The target was a bacterial phosphohistidine phosphatase, an enzyme that removes phosphate from histidine. The site on it combined helical surface with neighbouring loops and several charged side chains, and the binder was a nanobody.

Target sequence: MRTLIVLRHAKAAQVPGLADRDRPLTERGERDAGRVGDEIRALGYEPDLVLCSPSLRTRRTAELAFPDRSVSFERDIYEAYADDLLALVRLQDPEAETLVLCGHNPGVHELALGLAGGDYGFRPGAFAVIQTGSAWVDLWPGEGRLVTHWDPKQA

Starting nanobody: QVQLQESGGGLVQPGGSLRLSCAASGRTLSFSIKSWFRQAPGKEREFVAVAASSGDSAFYADSVQGRFTVSRDDAKNTVYLQMNSLKPEDTAVYYCAIYDYYSDDDVDTYWGQGTQVTVSS

Residues are numbered sequentially along each chain, not by an antibody convention. All structures and outcomes here were computed, and none was checked by experiment.

At the start, the nanobody's CDR1 and CDR2 met the target around Glu110 and Asp83, its framework lay along Leu113 to Asp119, and its CDR3 reached His109 and a group of basic residues. Each trial mutated the template, meaning the best design so far, and was compared with it.

In trial 1, Tyr99Arg in CDR3 was predicted to be a setback. The tyrosine had rested against the target's His109 and Leu113. The variant could not be placed reliably, so its contacts were unknown, but a flexible, charged chain may have been a poor substitute for a broad ring.

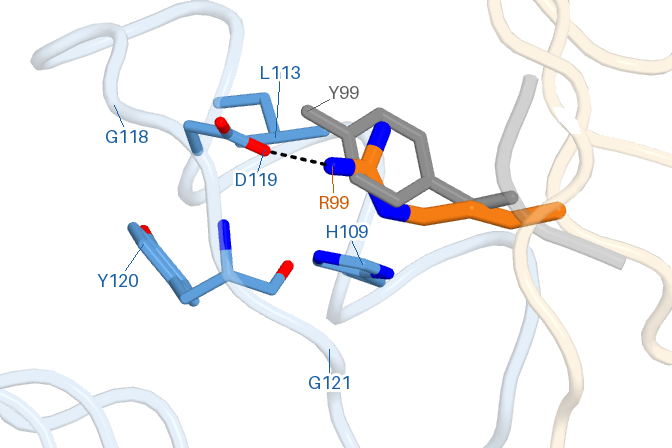
Tyr99Arg near the target's His109, Leu113 and Asp119, with the old side chain gray, the new one orange and target residues blue. Dashes in these pictures mark polar contacts in a single prediction; some don't hold up in repeat predictions, and the text doesn't count them.

Trial 2 combined Tyr101Leu and Asp105Gly in CDR3, which compromised predicted affinity. Tyr101 had touched the target's Asn105, Pro106 and His109 and hydrogen bonded to that histidine, while Asp105 had formed a salt bridge with the target's Lys11. The new side chains could supply neither bond. No dependable pose emerged, and either mutation could have been responsible.

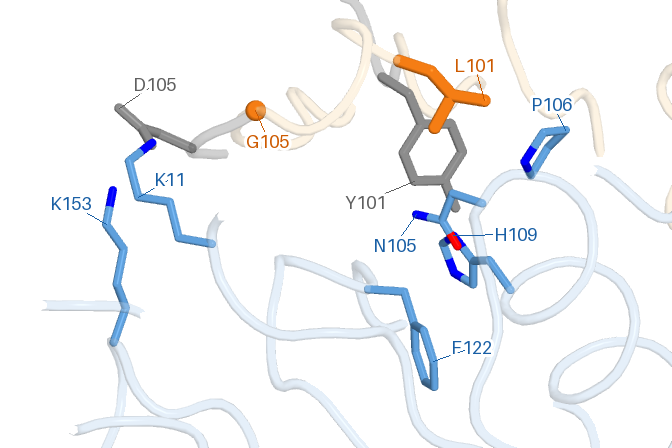
Tyr101Leu and Asp105Gly with the target's Lys11, Asn105, Pro106 and His109.

With Ile33Lys in CDR1, in trial 3, recognition of the target was expected to deteriorate. The isoleucine had nestled against the target's Pro106, His109 and Glu110. A lysine near a glutamate might seem attractive, but the variant's placement was uncertain, perhaps because this spot favored a compact, uncharged residue.

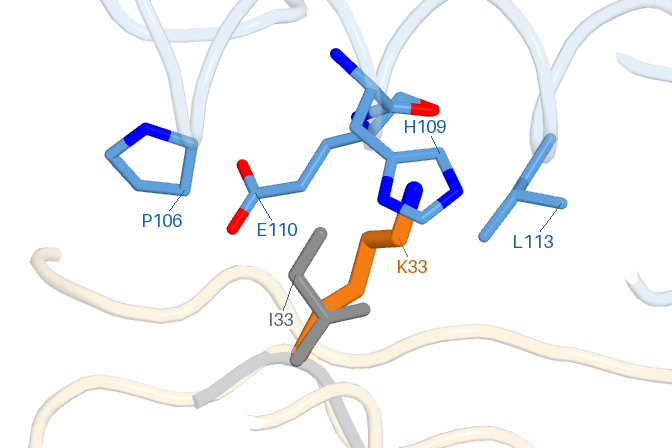
Ile33Lys laid onto the template's pose, beside the target's Pro106, His109 and Glu110.

For Val107Ser in CDR3, in trial 4, modelled binding held about steady. Valine had leaned on the target's Gly121 and Arg123, whereas serine only grazed Arg123. The binder's Tyr99 picked up contact with Gly121, and its Asp104 with Arg23, possibly offsetting the loss. The mutation was not kept.

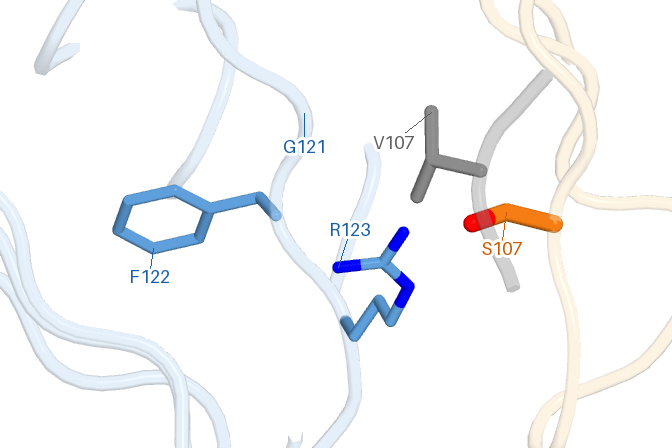
Val107Ser beside the target's Gly121, Phe122 and Arg123.

In trial 5, Asp104Phe in CDR3 made the binder inferior to the template in predicted binding. The aspartate had paired with the target's Arg8 and Arg23. Phenylalanine removed that charge and added a bulky ring, which may have fitted poorly in such polar surroundings. No trustworthy pose was available to show this.

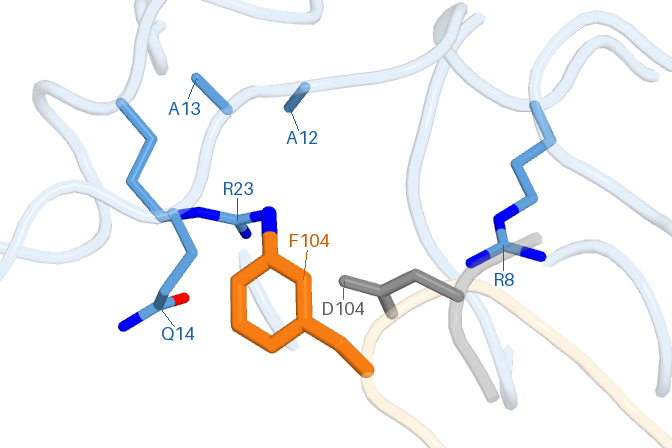
Asp104Phe near the target's Arg8, Gln14 and Arg23.

The effect of Tyr99Leu with Asp104Tyr, in trial 6, was a reduction in computed binding. The pair took away the ring lying on the target's His109 and Leu113, along with the charge facing Arg8 and Arg23. The complex was left unresolved, and the two effects could not be separated.

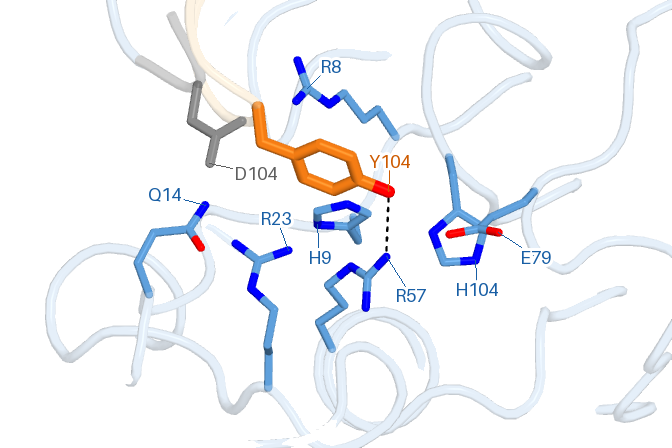
Asp104Tyr near the target's Arg8, Gln14 and Arg23.

Trial 7, Tyr99Thr with Asp106Tyr, was likely a setback for predicted binding. Threonine was much smaller than the ring that had met the target's His109 and Leu113, and tyrosine lacked the charge with which Asp106, also in CDR3, had bridged to the target's Arg123 and Lys153. Without a settled pose, either loss was a plausible cause. The starting design remained the template.

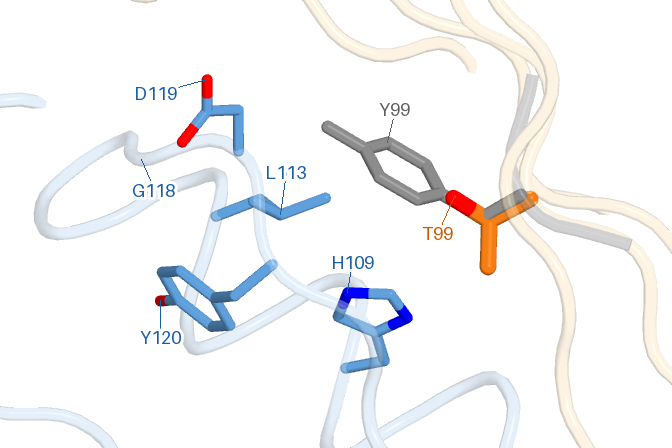
Tyr99Thr near the target's His109, Leu113 and Asp119.

In trial 8, Ile33Thr with Asp104Pro greatly boosted predicted affinity. Threonine kept isoleucine's branched shape and its contact with the target's Glu110, and added a hydrogen bond to it. Proline gave up the salt bridges to Arg8 and Arg23 and settled against the target's Gln14. Its ring restricts the backbone and may have steadied CDR3, although this trial could not divide the credit. Both mutations entered the template.

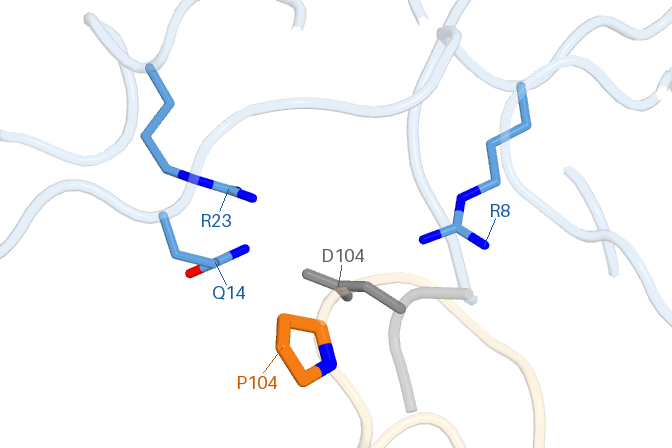
Asp104Pro with the target's Arg8, Gln14 and Arg23.

With Thr33Pro, in trial 9, recognition was expected to deteriorate sharply. Threonine had touched and hydrogen bonded to the target's Glu110, while the variant found no convincing pose. Proline has neither a hydroxyl nor a backbone NH, and it may have distorted the local chain.

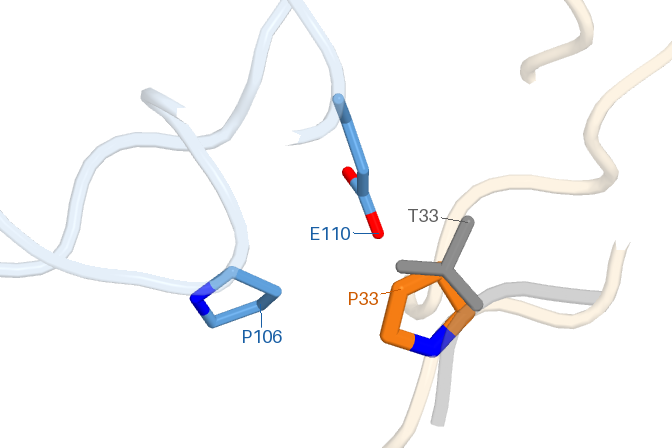
Thr33Pro beside the target's Pro106 and Glu110.

For Ser57Lys in CDR2 with Tyr101Met, in trial 10, modelled binding was far lower. Ser57 had hydrogen bonded to the target's Asp83, and Tyr101 to His109. Lysine brought length and charge, while methionine lacked tyrosine's ring and hydroxyl. The new contacts could not be determined. As in trial 2, losing Tyr101 accompanied a decline, but again alongside another mutation.

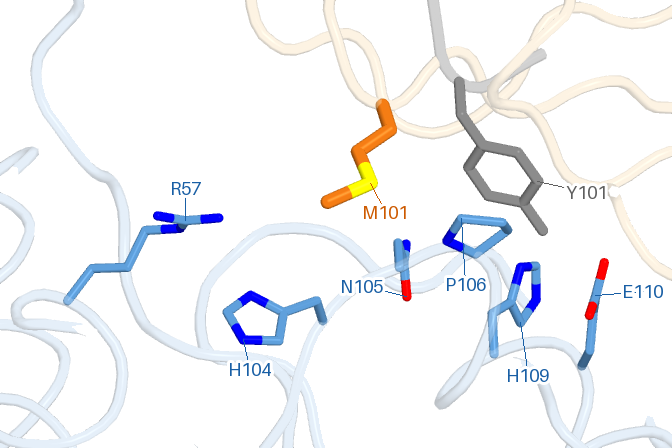
Tyr101Met near the target's Asn105, Pro106 and His109.

In trial 11, Thr33Asp with Asp105Pro made the binder far inferior to the template in predicted binding. The first put a negative charge where threonine had bonded to the target's Glu110, inviting repulsion. The second removed the partner of the target's Lys11. Either could have mattered, and the variant had no reliable placement.

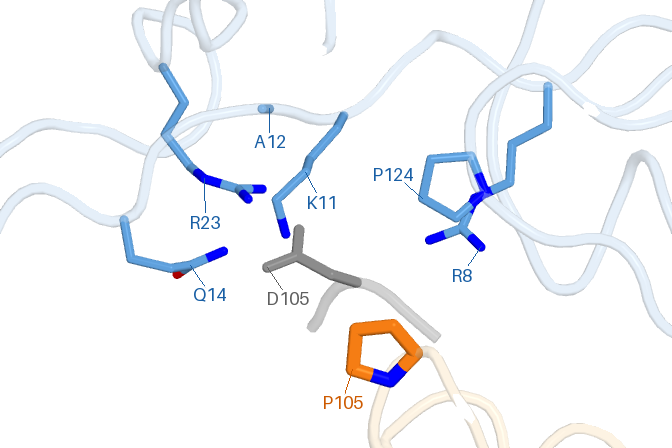
Asp105Pro laid onto the template's pose, near the target's Lys11, Gln14 and Pro124.

The effect of Tyr99Leu alone, in trial 12, was a large reduction in computed binding. The ring against the target's His109 and Leu113 was gone, and the pose became uncertain. Since leucine is hydrophobic, greasiness alone seemed insufficient. Together with the arginine and threonine variants, this suggested a need for tyrosine's flat ring, its hydroxyl or both.

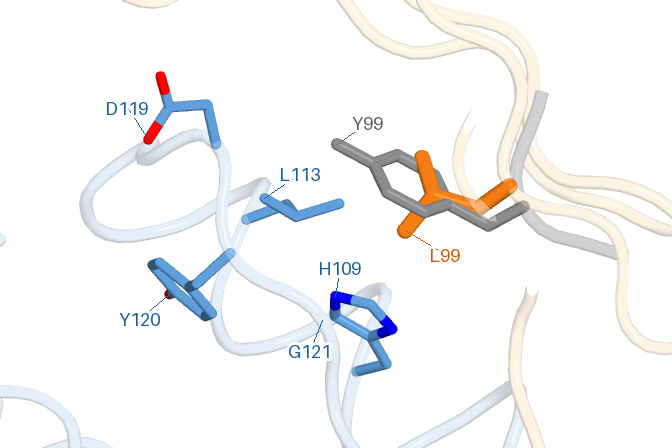
Tyr99Leu near the target's His109, Leu113 and Tyr120.

In trial 13, Ser103Asn in CDR3 was predicted to be an improvement. Neither residue made lasting contact with the target, so any benefit was presumably indirect, perhaps through loop shape. The binder's Phe31 gained contact with the target's Asn105, and Thr33 moved its hydrogen bond from Glu110 to His109, against which it now also rested. The binder's Ser53 lost touch with Pro106, and Tyr99 with Leu113. Asn103 joined the template.

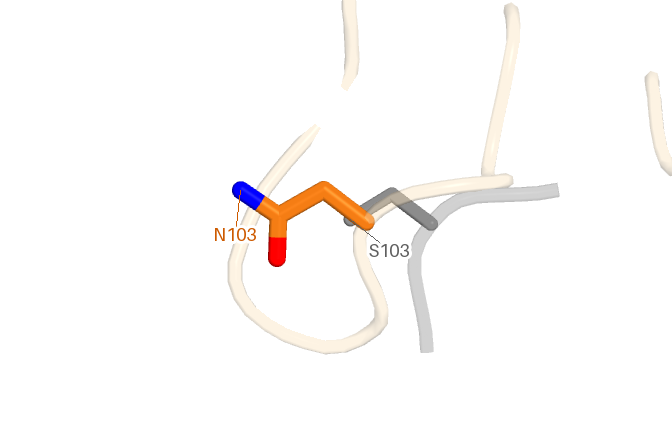
Ser103Asn, with no target residue close enough to be drawn.

The Pro104Asp mutation, in trial 14, compromised predicted affinity. Aspartate kept the backbone hydrogen bond that proline now made to the target's Arg8, restored the salt bridges to Arg8 and Arg23, and hydrogen bonded to Gln14. Elsewhere, however, the rearrangement of trial 13 was undone. This reversion showed that proline was preferred in this template despite its poorer polar contacts. Loop shape may have mattered more than charge pairing, which must repay the cost of shedding water.

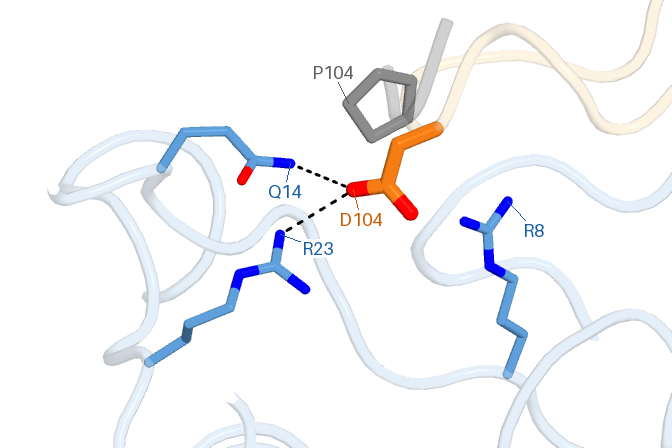
Pro104Asp with the target's Arg8, Gln14 and Arg23.

With Ser53Arg in CDR2, in trial 15, recognition was expected to continue about unaltered. Serine's backbone hydrogen bond to the target's Glu110 gave way to arginine lying against Pro106, apparently an even trade. The new charge found no salt bridge, and the template kept serine.

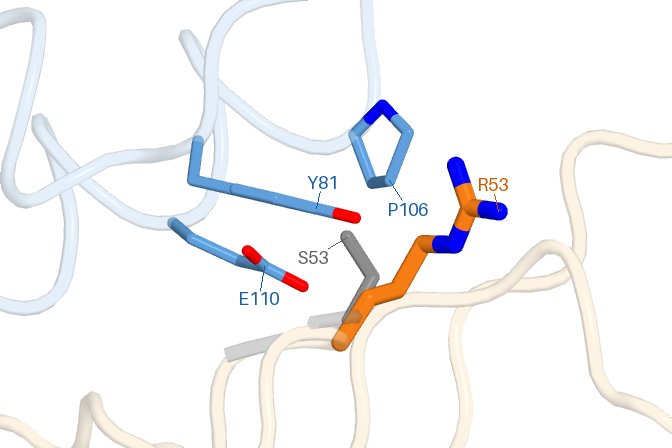
Ser53Arg with the target's Tyr81, Pro106 and Glu110.

For Asp106Trp, in trial 16, modelled binding was much lower. Tryptophan lay against the target's Arg123 but could not replace the salt bridges to Arg123 and Lys153. The binder's Phe31 lost contact with Asn105, Thr33 switched from His109 back to Glu110, and the framework's Asp62 came near the target's like-charged Glu143. Consistent with trial 7, this position appeared to need its negative charge more than an aromatic surface.

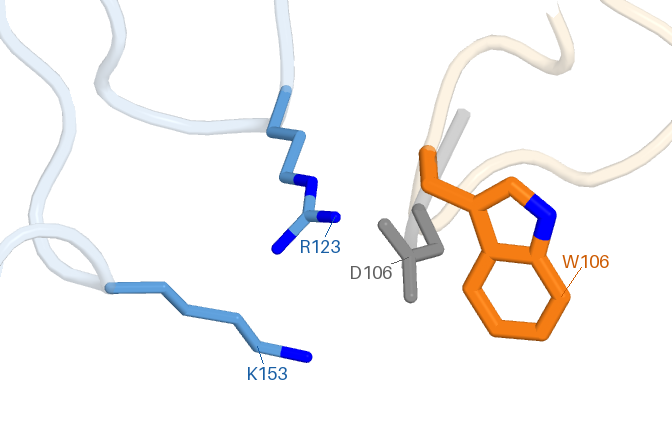
Asp106Trp beside the target's Arg123 and Lys153.

In trial 17, Ala52Leu in CDR2 made the binder far superior to the template in predicted binding. Alanine had only brushed the target's Glu110, whereas leucine reached Asp83. The binder's Val50 gained contact with the target's Leu113, and Phe59 with Leu86. Ser54 took over from Ser57 in hydrogen bonding to Asp83, and Thr33 lost contact with Glu110. The larger side chain probably filled spare room and seated CDR2 more snugly on the helices. Leu52 was kept.

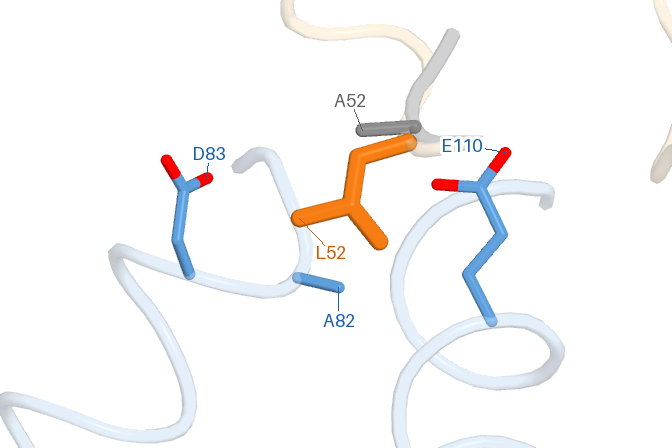
Ala52Leu with the target's Ala82, Asp83 and Glu110.

The best design overall carried Ile33Thr, Ala52Leu, Ser103Asn and Asp104Pro. Its predicted binding was far better than the starting nanobody's, and its interface was modelled with confidence.

Final nanobody: QVQLQESGGGLVQPGGSLRLSCAASGRTLSFSTKSWFRQAPGKEREFVAVALSSGDSAFYADSVQGRFTVSRDDAKNTVYLQMNSLKPEDTAVYYCAIYDYYNPDDVDTYWGQGTQVTVSS

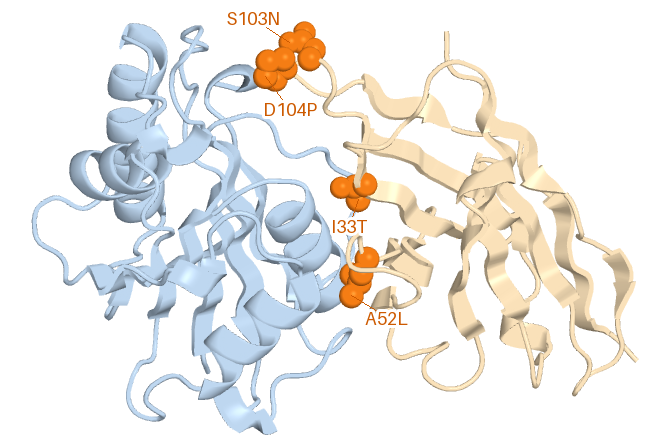
The final complex, with the target pale blue, the binder pale orange and the side chains that differ from the start as orange spheres.

For this target, the predictions favored a binder that surrounded the target's His109 with a small, uncharged threonine at position 33 and tyrosines at 99 and 101. The evidence was strongest for Tyr99, which in the final model also hydrogen bonded to the target's Asp119. In CDR2 they favored leucine at 52 against the target's Asp83, supported by serines at 53 and 54 bonding to Glu110 and Asp83, and by hydrophobic Val50 and Phe59. The framework's Phe37, Phe47 and Trp111 covered the target from Leu113 to Asp119, and its Arg45 paired with Asp119, though none of these was varied.

In CDR3, the predictions favored aspartate at 106 facing the target's Arg123 and Lys153 and, less certainly, at 105 facing Lys11. Asparagine at 103 and proline at 104 seemed to help through loop shape, while positions 53 and 107 each tolerated the one substitution tried. The changes to avoid, on these predictions, were a charge or proline at 33, loss of the tyrosine at 99 and probably at 101, and bulky aromatics at 104 or 106.